# Design review: a minibinder against an HD domain-containing protein from Mycobacteriales

The binder covers a largely helical surface of its target, an HD domain-containing protein from Mycobacteriales. Leucine, valine, alanine and proline side chains make up much of this surface, interspersed with arginines that offer both a charged tip and a long aliphatic stem. All structures here are predicted, and every binding outcome is computed from their interfaces rather than measured.

Target sequence: MATLTLPEVVELAREAHRGQVDKAGRDYFDGHLRPIAESLAVFGPDAVELGWVHDIVEDTGMSLTALREAGVRESIVTAVDSVTRREGEPYLEFIGRSCNDEHGRQGKLADNAWNLILNPDLAAVDPTRAASLLRGRYVPARVQLLAANGLREDSTQVLQMQAVLYRHRERLRR

Starting binder: QEVDIEEFADRLARYVARAMAEGDDDDDDDDDNDDSLFSNKEFTEFISPLSKKGLPEWLYYISEVMKRIEELQ

Predicted structure:
């Protein structure tokens, strides 16, 4: 079975998420997947590929089996599994499971950073939810994710990843 | 009354460190009953100015929170 190229994986994600919007009503592909996937370039092309498909099982009708049959490489399918929350799974246990996969922990680190960067925007319209997510999810998860990746707040890779995310936030606010 | 950055970081860090030490889990649900961190008014007054351009200050504040969590653990 032929393995999909990265452009083909990007198109798979675009089609699967067509019509989906994020918390701010922006197109999910352009407003969520692209910032995260492009920020992962610092960790290499496999991390970028994971970034494009990281929510595809959680948010769409795609299954892990369907990804595999479409030609997504097994290492990426495994990484998608590691970042797909299971029914009834406590959030910080889920983060721990993501941390056990090399690309899962890289993808979740970028996803976490994106959510932190957007948290003040959420607070402007839903401060209760913004505060709850910050204290219960984003900060505790960041502690685990940085440690699991062997990184710190001031690591060059973290700063480079976050610079990409900031450029996307500015693009999306225009 | 604006929330002081040092107080914000201290309160958030203590909340998170305690929750992690106790193994508490926080789901997607909003929980309006949790008043141990900030009132919505305090949080909004602190964070609303930071939603403007120049958000590097927000991640600096998160970095300060992370440092304090390390000190408490």
């Amino acid at each position: 079975m032929a393995t999909l190229t990265l452009p083909e994986v990007v198109e798979l994600a675009r089609e699967a998420h067509r019509g989906q919007v994020d918390k701010a009503g922006r197109d999910y592909f352009d407003g969520h997947l692209r910032p995260i996937a492009e920020s992962l370039a610092v960790f290499g092309p496999d991390a970028v590929e994971l970034g494009w498909v990281h929510d595809i099982v959680e948010d769409t009708g795609m299954s892990l089996t369907a990804l595999r049959e479409a030609g997504v490489r097994e290492s990426i399918v495994t990484a998608v599994d590691s970042v797909t929350r299971r029914e009834g799974e406590p959030y910080l246990e889920f983060i721990g499971r993501s941390c056990n996969d090399e690309h899962g922990r890289q993808g979740k680190l970028a996803d976490n950073a994106w959510n932190l960067i957007l948290n003040p925007d959420l607070a402007a319209v839903d401060p209760t939810r913004a505060a709850s997510l910050l204290r219960g999810r984003y900060v505790p998860a960041r502690v685990q994710l940085l440690a699991a990746n062997g990184l710190r707040e001031d690591s060059t890779q973290v700063l480079q990843m976050q610079a990409v995310l900031y450029r996307h936030r500015e693009r999306l606010r225009r | 009354q604006e929330v002081d950055i040092e107080e914000f970081a201290d309160r958030l860090a203590r909340y998170v460190a305690r929750a992690m030490a106790e193994g508490d889990d926080d789901d997607d649900d909003d929980d309006d009953n949790d008043d141990s961190l900030f009132s919505n008014k305090e949080f909004t007054e602190f964070i609303s100015p930071l939603s403007k351009k120049g958000l590097p200050e927000w991640l600096y504040y998160i970095s300060e929170v992370m440092k304090r969590i390390e000190e408490l653990q």

The binder has 73 residues, so every higher residue number below belongs to the target. At the start, binder helix 1 lies against target Arg135, Val139 and Pro140, and an aspartate-rich loop follows it. Helix 2 runs past Thr128 and Ala131, and helix 3 spans Leu116, Val143 and Tyr166. Each candidate is made from, and compared with, the best design so far, called the incumbent.

Candidate 1. N40L brings a large predicted gain. In helix 2, binder Asn40 hydrogen-bonds to target Thr128 and rests against it. Leucine gives up that bond but reaches Ala131, Ser132 and Arg135 as well as Thr128. The pose shifts: binder Met20 picks up Gln144, Phe43 picks up Arg135, and Phe38 forms a backbone hydrogen bond with Arg135, while Leu12, Val16 and Ile47 each give up a contact. The likely explanation is that a branched hydrocarbon covers this stretch of target helix better than a small amide does. This candidate becomes the incumbent.

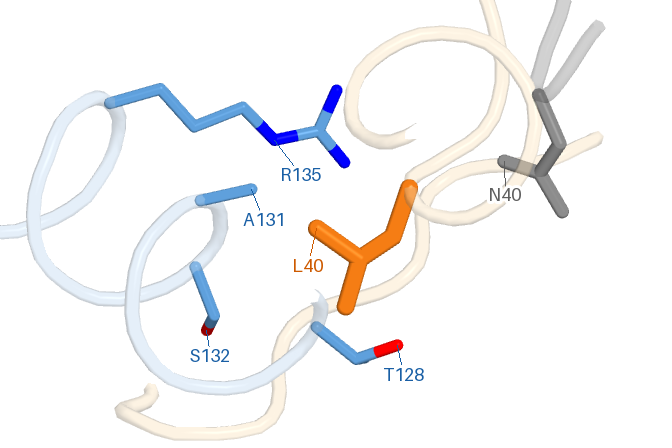
N40L beside target Thr128, Ala131, Ser132 and Arg135, with the old binder laid onto the new pose, the old side chain in gray, the new one in orange and target residues in blue. The close-ups each come from a single predicted structure, whose polar contacts are dashed; the text counts only contacts that most of the models share.

Candidate 2. With M66Q, predicted affinity is far lower. Binder Met66, in helix 3, lies against target Arg142, Val143 and Glu153; with glutamine there, the binder has no reliably modelled placement. The two side chains are similar in length, which suggests that the site needs methionine's nonpolar character despite its charged neighbors. The incumbent stays.

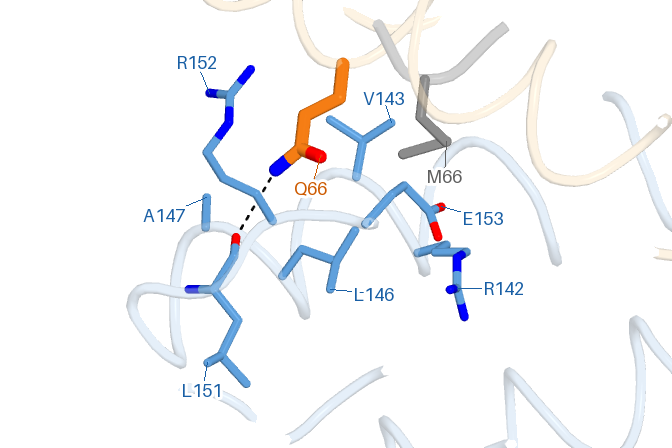
M66Q with target Arg142, Val143, Leu146, Ala147, Leu151, Arg152 and Glu153.

Candidate 3. The combination of L12V, F43L and Q73M underperforms in silico. Binder Leu12 touches target Arg135 and Val139 from helix 1, whereas the shorter valine keeps no consistent contact. At position 43 in helix 2, leucine retains Ala131 and Arg135 but loses phenylalanine's reach to Leu134. The terminal residue only grazes Val143 in either form, and binder Thr44 leaves Ala131. Thinner hydrophobic coverage is a plausible cause, though this candidate alone cannot assign it to one edit. None is kept.

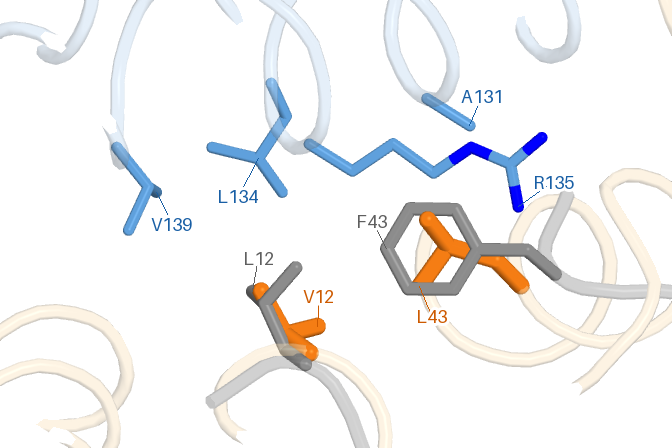
F43L and L12V near target Ala131, Leu134, Arg135 and Val139.

Candidate 4. L12F, Y15Q and I47W together produce a large predicted loss. Binder Phe12 adds target Leu134 to the contacts leucine makes, and Gln15 still meets Arg135, as tyrosine does. In helix 2, Trp47 exchanges isoleucine's contact with Ala131 for one with Leu134 and a hydrogen bond to Asn119. Binder Asp25 also gains a salt bridge to Arg137, while Met20 loses Gln144 and Ile62 loses Leu116. The new contacts evidently do not compensate, perhaps because the bulkier rings disturb the fit or because the tyrosine is missed. The incumbent is unchanged.

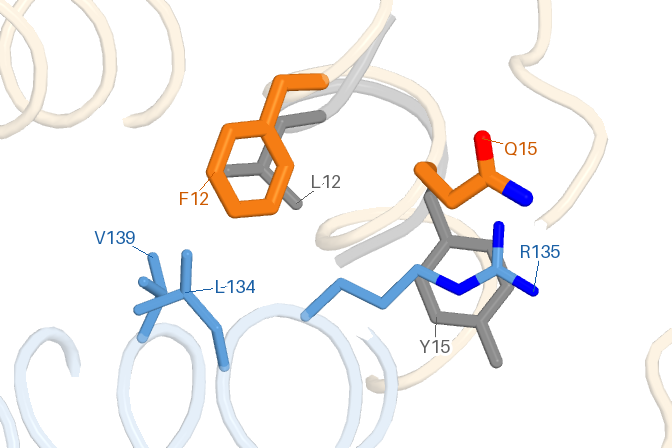
L12F and Y15Q near target Leu134, Arg135 and Val139.

Candidate 5. L59F lowers predicted affinity. Binder Leu59, in helix 3, contacts target Ile117, and phenylalanine extends this to Leu116, Gln162 and Tyr166. Its neighbors give ground, however: binder Trp58 loses Asn119 and Ile62 loses Leu116. Farther away, Thr44 leaves Ala131 and Val16 regains Arg135. The ring may be making room for itself at the expense of the rest of the helix, so a side chain that touches more need not improve the whole interface. Leucine stays.

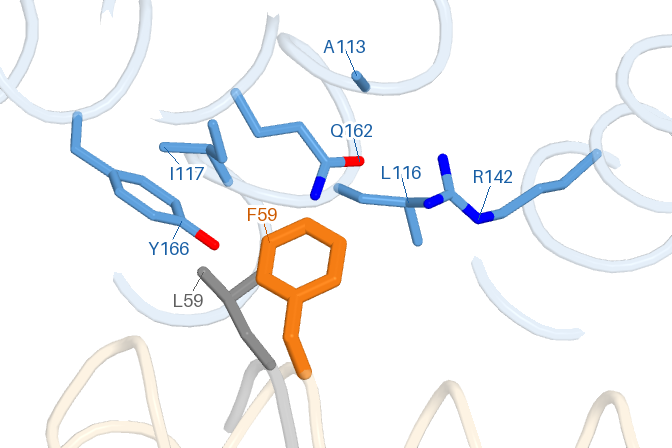
L59F among target Ala113, Leu116, Ile117, Arg142, Gln162 and Tyr166.

Candidate 6. Y15L underperforms in silico by a wide margin. Both side chains reach target Arg135 from helix 1, but the pose moves with leucine. Binder Phe38 loses its backbone hydrogen bond to Arg135, Leu40 loses Ser132 and Met20 loses Gln144, while Val16 gains Arg135 and Ile47 gains Ala123. An aromatic ring can lie flat against an arginine's guanidinium group, an interaction that leucine cannot reproduce and that may help hold this pose. Tyrosine is retained.

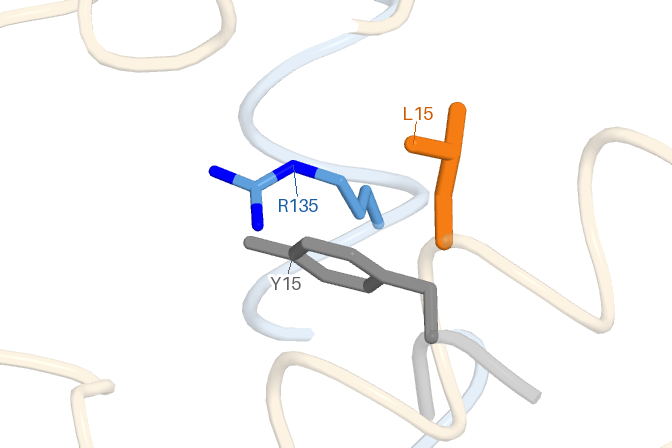
Y15L beside target Arg135.

Candidate 7. D25A leaves predicted affinity essentially unchanged. Neither aspartate nor alanine makes a lasting target contact from this position in the binder's acidic loop, so the charge appears dispensable. Binder Met20 loses Gln144 and Thr44 loses Ala131 at no evident cost, which cautions against using those contacts to explain other outcomes. The edit is not carried forward.

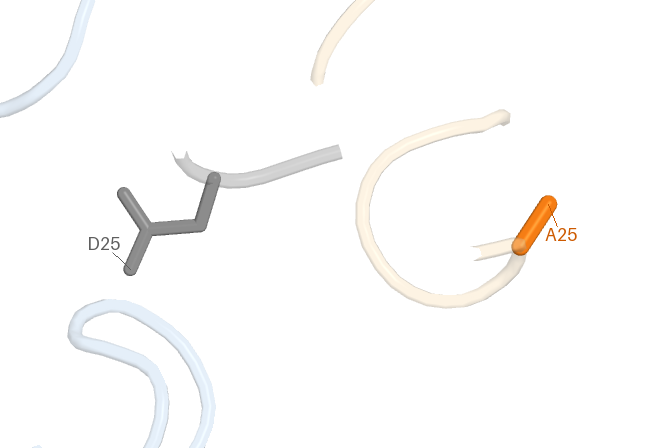
D25A, with the old binder laid onto the new pose and no target residue close enough to be drawn.

Candidate 8. A large predicted loss follows V16N. Binder Val16 sits against target Pro140 in the incumbent, and the asparagine variant yields no dependable pose. A proline ring offers a nonpolar surface with nothing to satisfy a side-chain amide, so burying asparagine there is probably costly. The incumbent keeps valine.

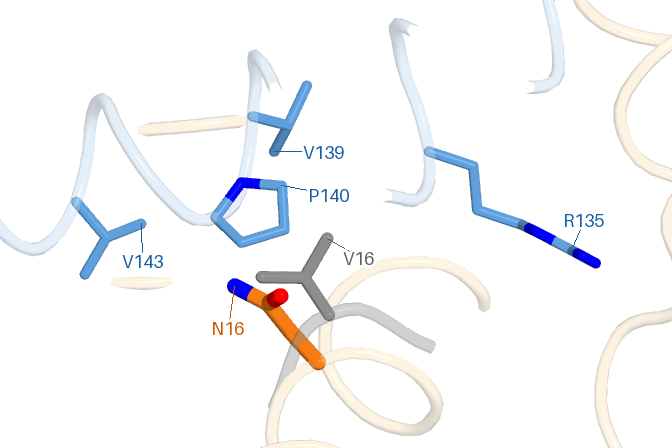
V16N with target Arg135, Val139, Pro140 and Val143.

Candidate 9. For Y15S, S63R and M66Q together, predicted affinity is much lower. In the incumbent, binder Tyr15 meets target Arg135, Ser63 just brushes Glu153 from helix 3, and Met66 covers Arg142, Val143 and Glu153. After the edits, the binder's position is too uncertain to read contacts from. M66Q has this effect alone, so the result says little about the other edits, including whether Arg63 could pair with Glu153. All are discarded.

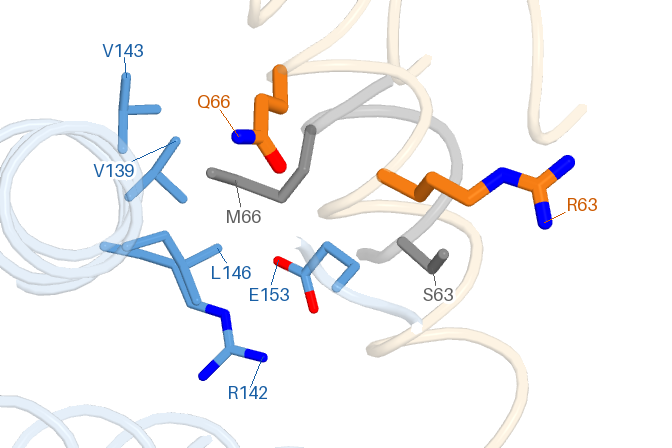
M66Q and S63R near target Val139, Arg142, Val143, Leu146 and Glu153.

Candidate 10. The set of S39T, Y61F and K67R strongly outperforms the incumbent in silico. Binder position 39, in the loop just before helix 2, only skims target Arg135 as either serine or threonine. In helix 3, Phe61 comes into marginal contact with Leu134 where tyrosine has no consistent partner, and neither lysine nor arginine at 67 engages the target. Thr44 loses Ala131. These contacts do not explain the size of the gain. The edits may act through the binder's own fold, but none is tested alone. All three pass into the new incumbent.

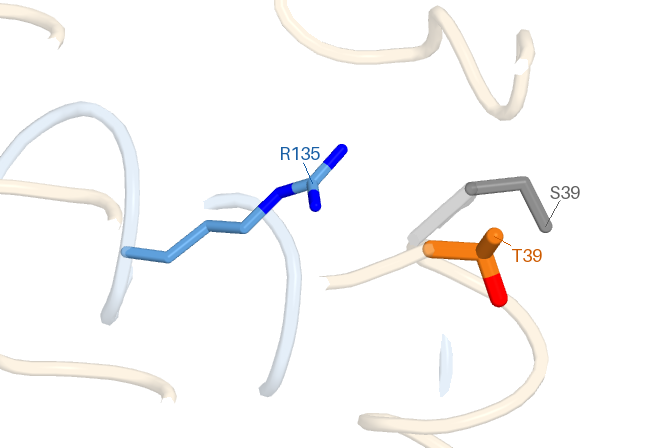
S39T beside target Arg135.

Candidate 11. F43L on its own is neutral in silico. Binder Leu43 keeps target Ala131 and Arg135 but no longer reaches Leu134. Binder Ile62 also leaves Leu134, while Leu12 moves onto it and Ile47 gains Ala130. The surrounding side chains seem able to make up for the missing ring. This points toward the other edits in candidate 3, particularly L12V, although the incumbent has changed since then. Phe43 remains.

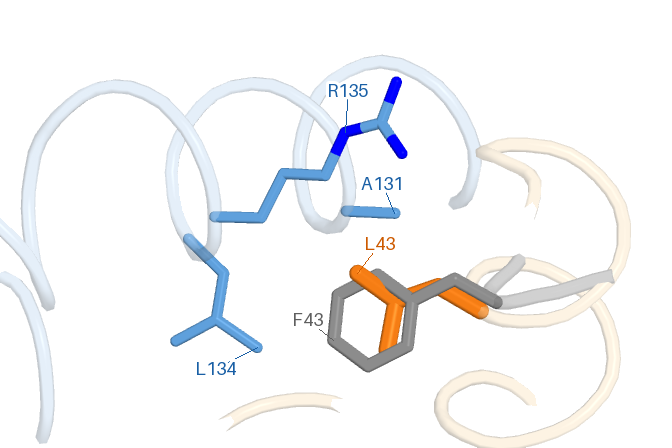
F43L with target Ala131, Leu134 and Arg135.

Candidate 12. D24G, F43L and L55P give neither a predicted gain nor a loss. Binder Gly24 lightly touches target Leu92 from the loop, where aspartate has no stable contact. Leu43 and its neighbors behave as in candidate 11. At the start of helix 3, Pro55 meets Tyr166 in place of leucine's contact with Arg169. Proline is often tolerated in the first turn of a helix, which may be why the exchange appears harmless. The incumbent stands.

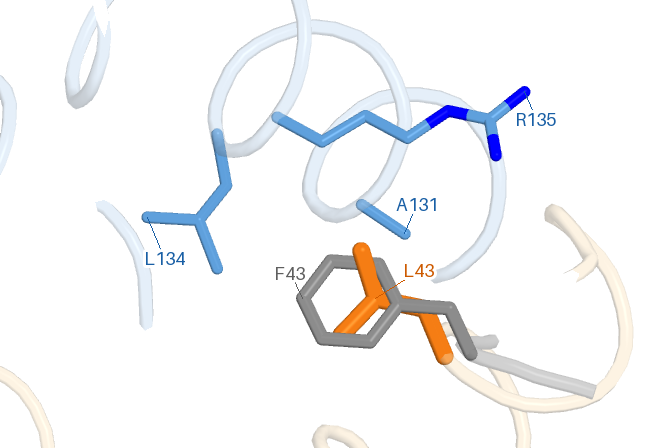
The F43L edit of candidate 12, near target Ala131, Leu134 and Arg135.

Candidate 13. Y15D, F38Y and L55F amount to a predicted loss. Binder Asp15 makes only glancing contact with target Arg135 and forms no salt bridge, despite its opposite charge. In the loop, Tyr38 gives up phenylalanine's faint contact with the same arginine, and Leu40 loses it too. Phe55 adds Ile117 and Tyr166 to Arg169, while Leu12 replaces Ile62 on Leu134. Weaker coverage of Arg135 is a reasonable inference, consistent with the other Tyr15 variants, but the edits cannot be separated. None is adopted.

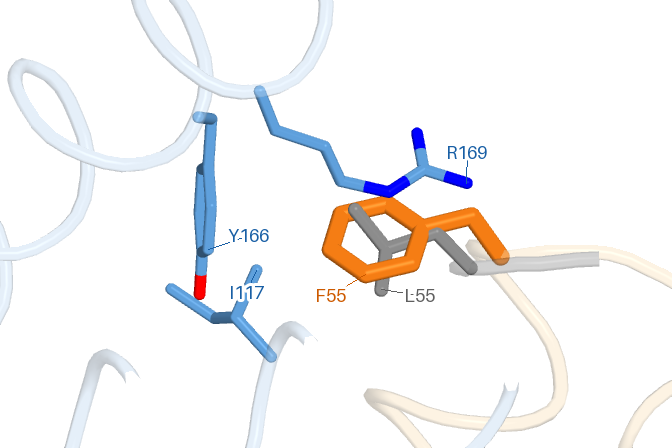
L55F with target Ile117, Tyr166 and Arg169.

Candidate 14. With F43L, T44A and K53R, all in helix 2, predicted affinity holds level. Binder Leu43 again lets go of target Leu134, with Leu12 taking over from Ile62 there. Ala44 keeps Pro127 but lacks threonine's contact with Thr128, and position 53 stays clear of the target. Ile47 gains Ala123 and Ala130. This part of the helix appears to tolerate smaller side chains without benefiting from them, and the incumbent is retained.

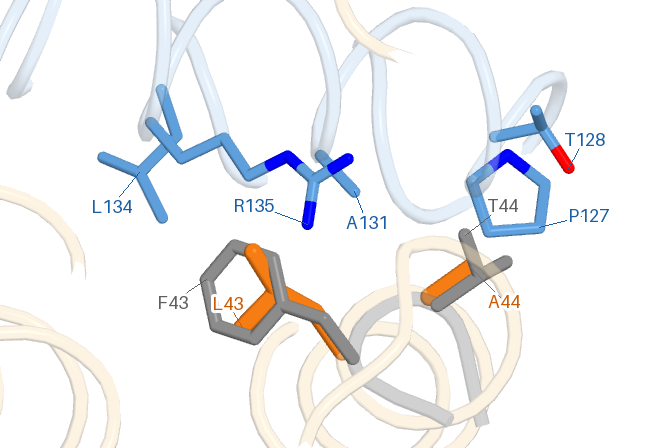
F43L and T44A near target Pro127, Thr128, Ala131, Leu134 and Arg135.

Candidate 15. D26F, T44F and M66F cause a steep drop in predicted affinity. Binder Asp26 rests on target Tyr91 and Leu92 from the loop, whereas phenylalanine finds no regular partner. Phe44 keeps Thr128 and trades Pro127 for Ala131. Phe66 adds Val139 to methionine's contacts, while nearby Ile62 loses Leu134. Rigid rings may fit poorly where smaller or more flexible side chains sit comfortably, but the lost loop contact could matter too, and no single edit can be blamed. The edits are dropped.

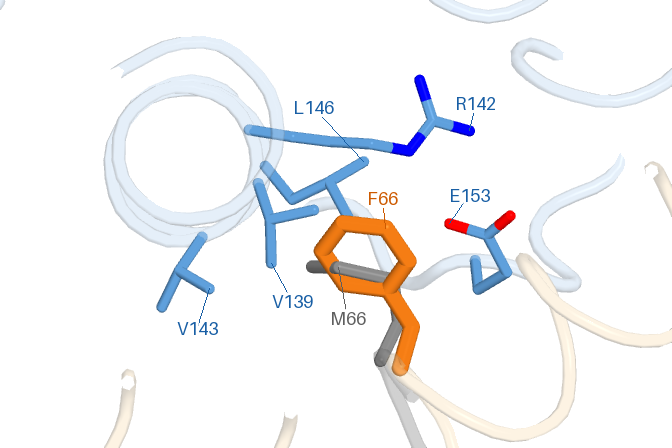
M66F among target Val139, Arg142, Val143, Leu146 and Glu153.

The best design overall is candidate 10, which carries N40L, S39T, Y61F and K67R. Its interface is modelled with confidence, and its predicted affinity is far higher than that of the starting binder.

Final binder: QEVDIEEFADRLARYVARAMAEGDDDDDDDDDNDDSLFTLKEFTEFISPLSKKGLPEWLYFISEVMRRIEELQ

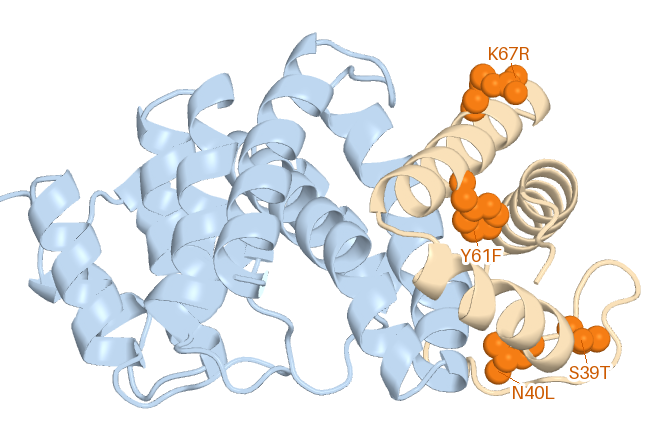
The whole final complex, with the target in pale blue, the binder in pale orange and side chains that differ from the start as orange spheres.

For this target, the predictions favor close nonpolar packing along the helical surface from Thr128 to Val143. The clearest preferences on the binder are leucine at 40 across Thr128, Ala131, Ser132 and Arg135; tyrosine at 15 against Arg135; a small hydrophobe such as valine at 16 against Val139 and Pro140; and methionine at 66 against Arg142, Val143 and Glu153. Leucine is preferred to phenylalanine at 59 and, less certainly, is worth keeping at 12. Thr39, Phe61 and Arg67 are favored as a set. Binder Met20 on Pro140 and Val143, Trp58 with its hydrogen bond to the Leu116 backbone, and Ile62 on Leu116 and Leu134 also carry the modelled interface, though they are never edited.

There is more freedom at binder position 43, which accepts leucine, at 25, and apparently at 24, 44, 53 and 55 for the substitutions in the neutral candidates. The predictions argue against polar amides at 16 and 66, against removing the ring at 15, and against adding aromatic bulk merely because it touches more of the target.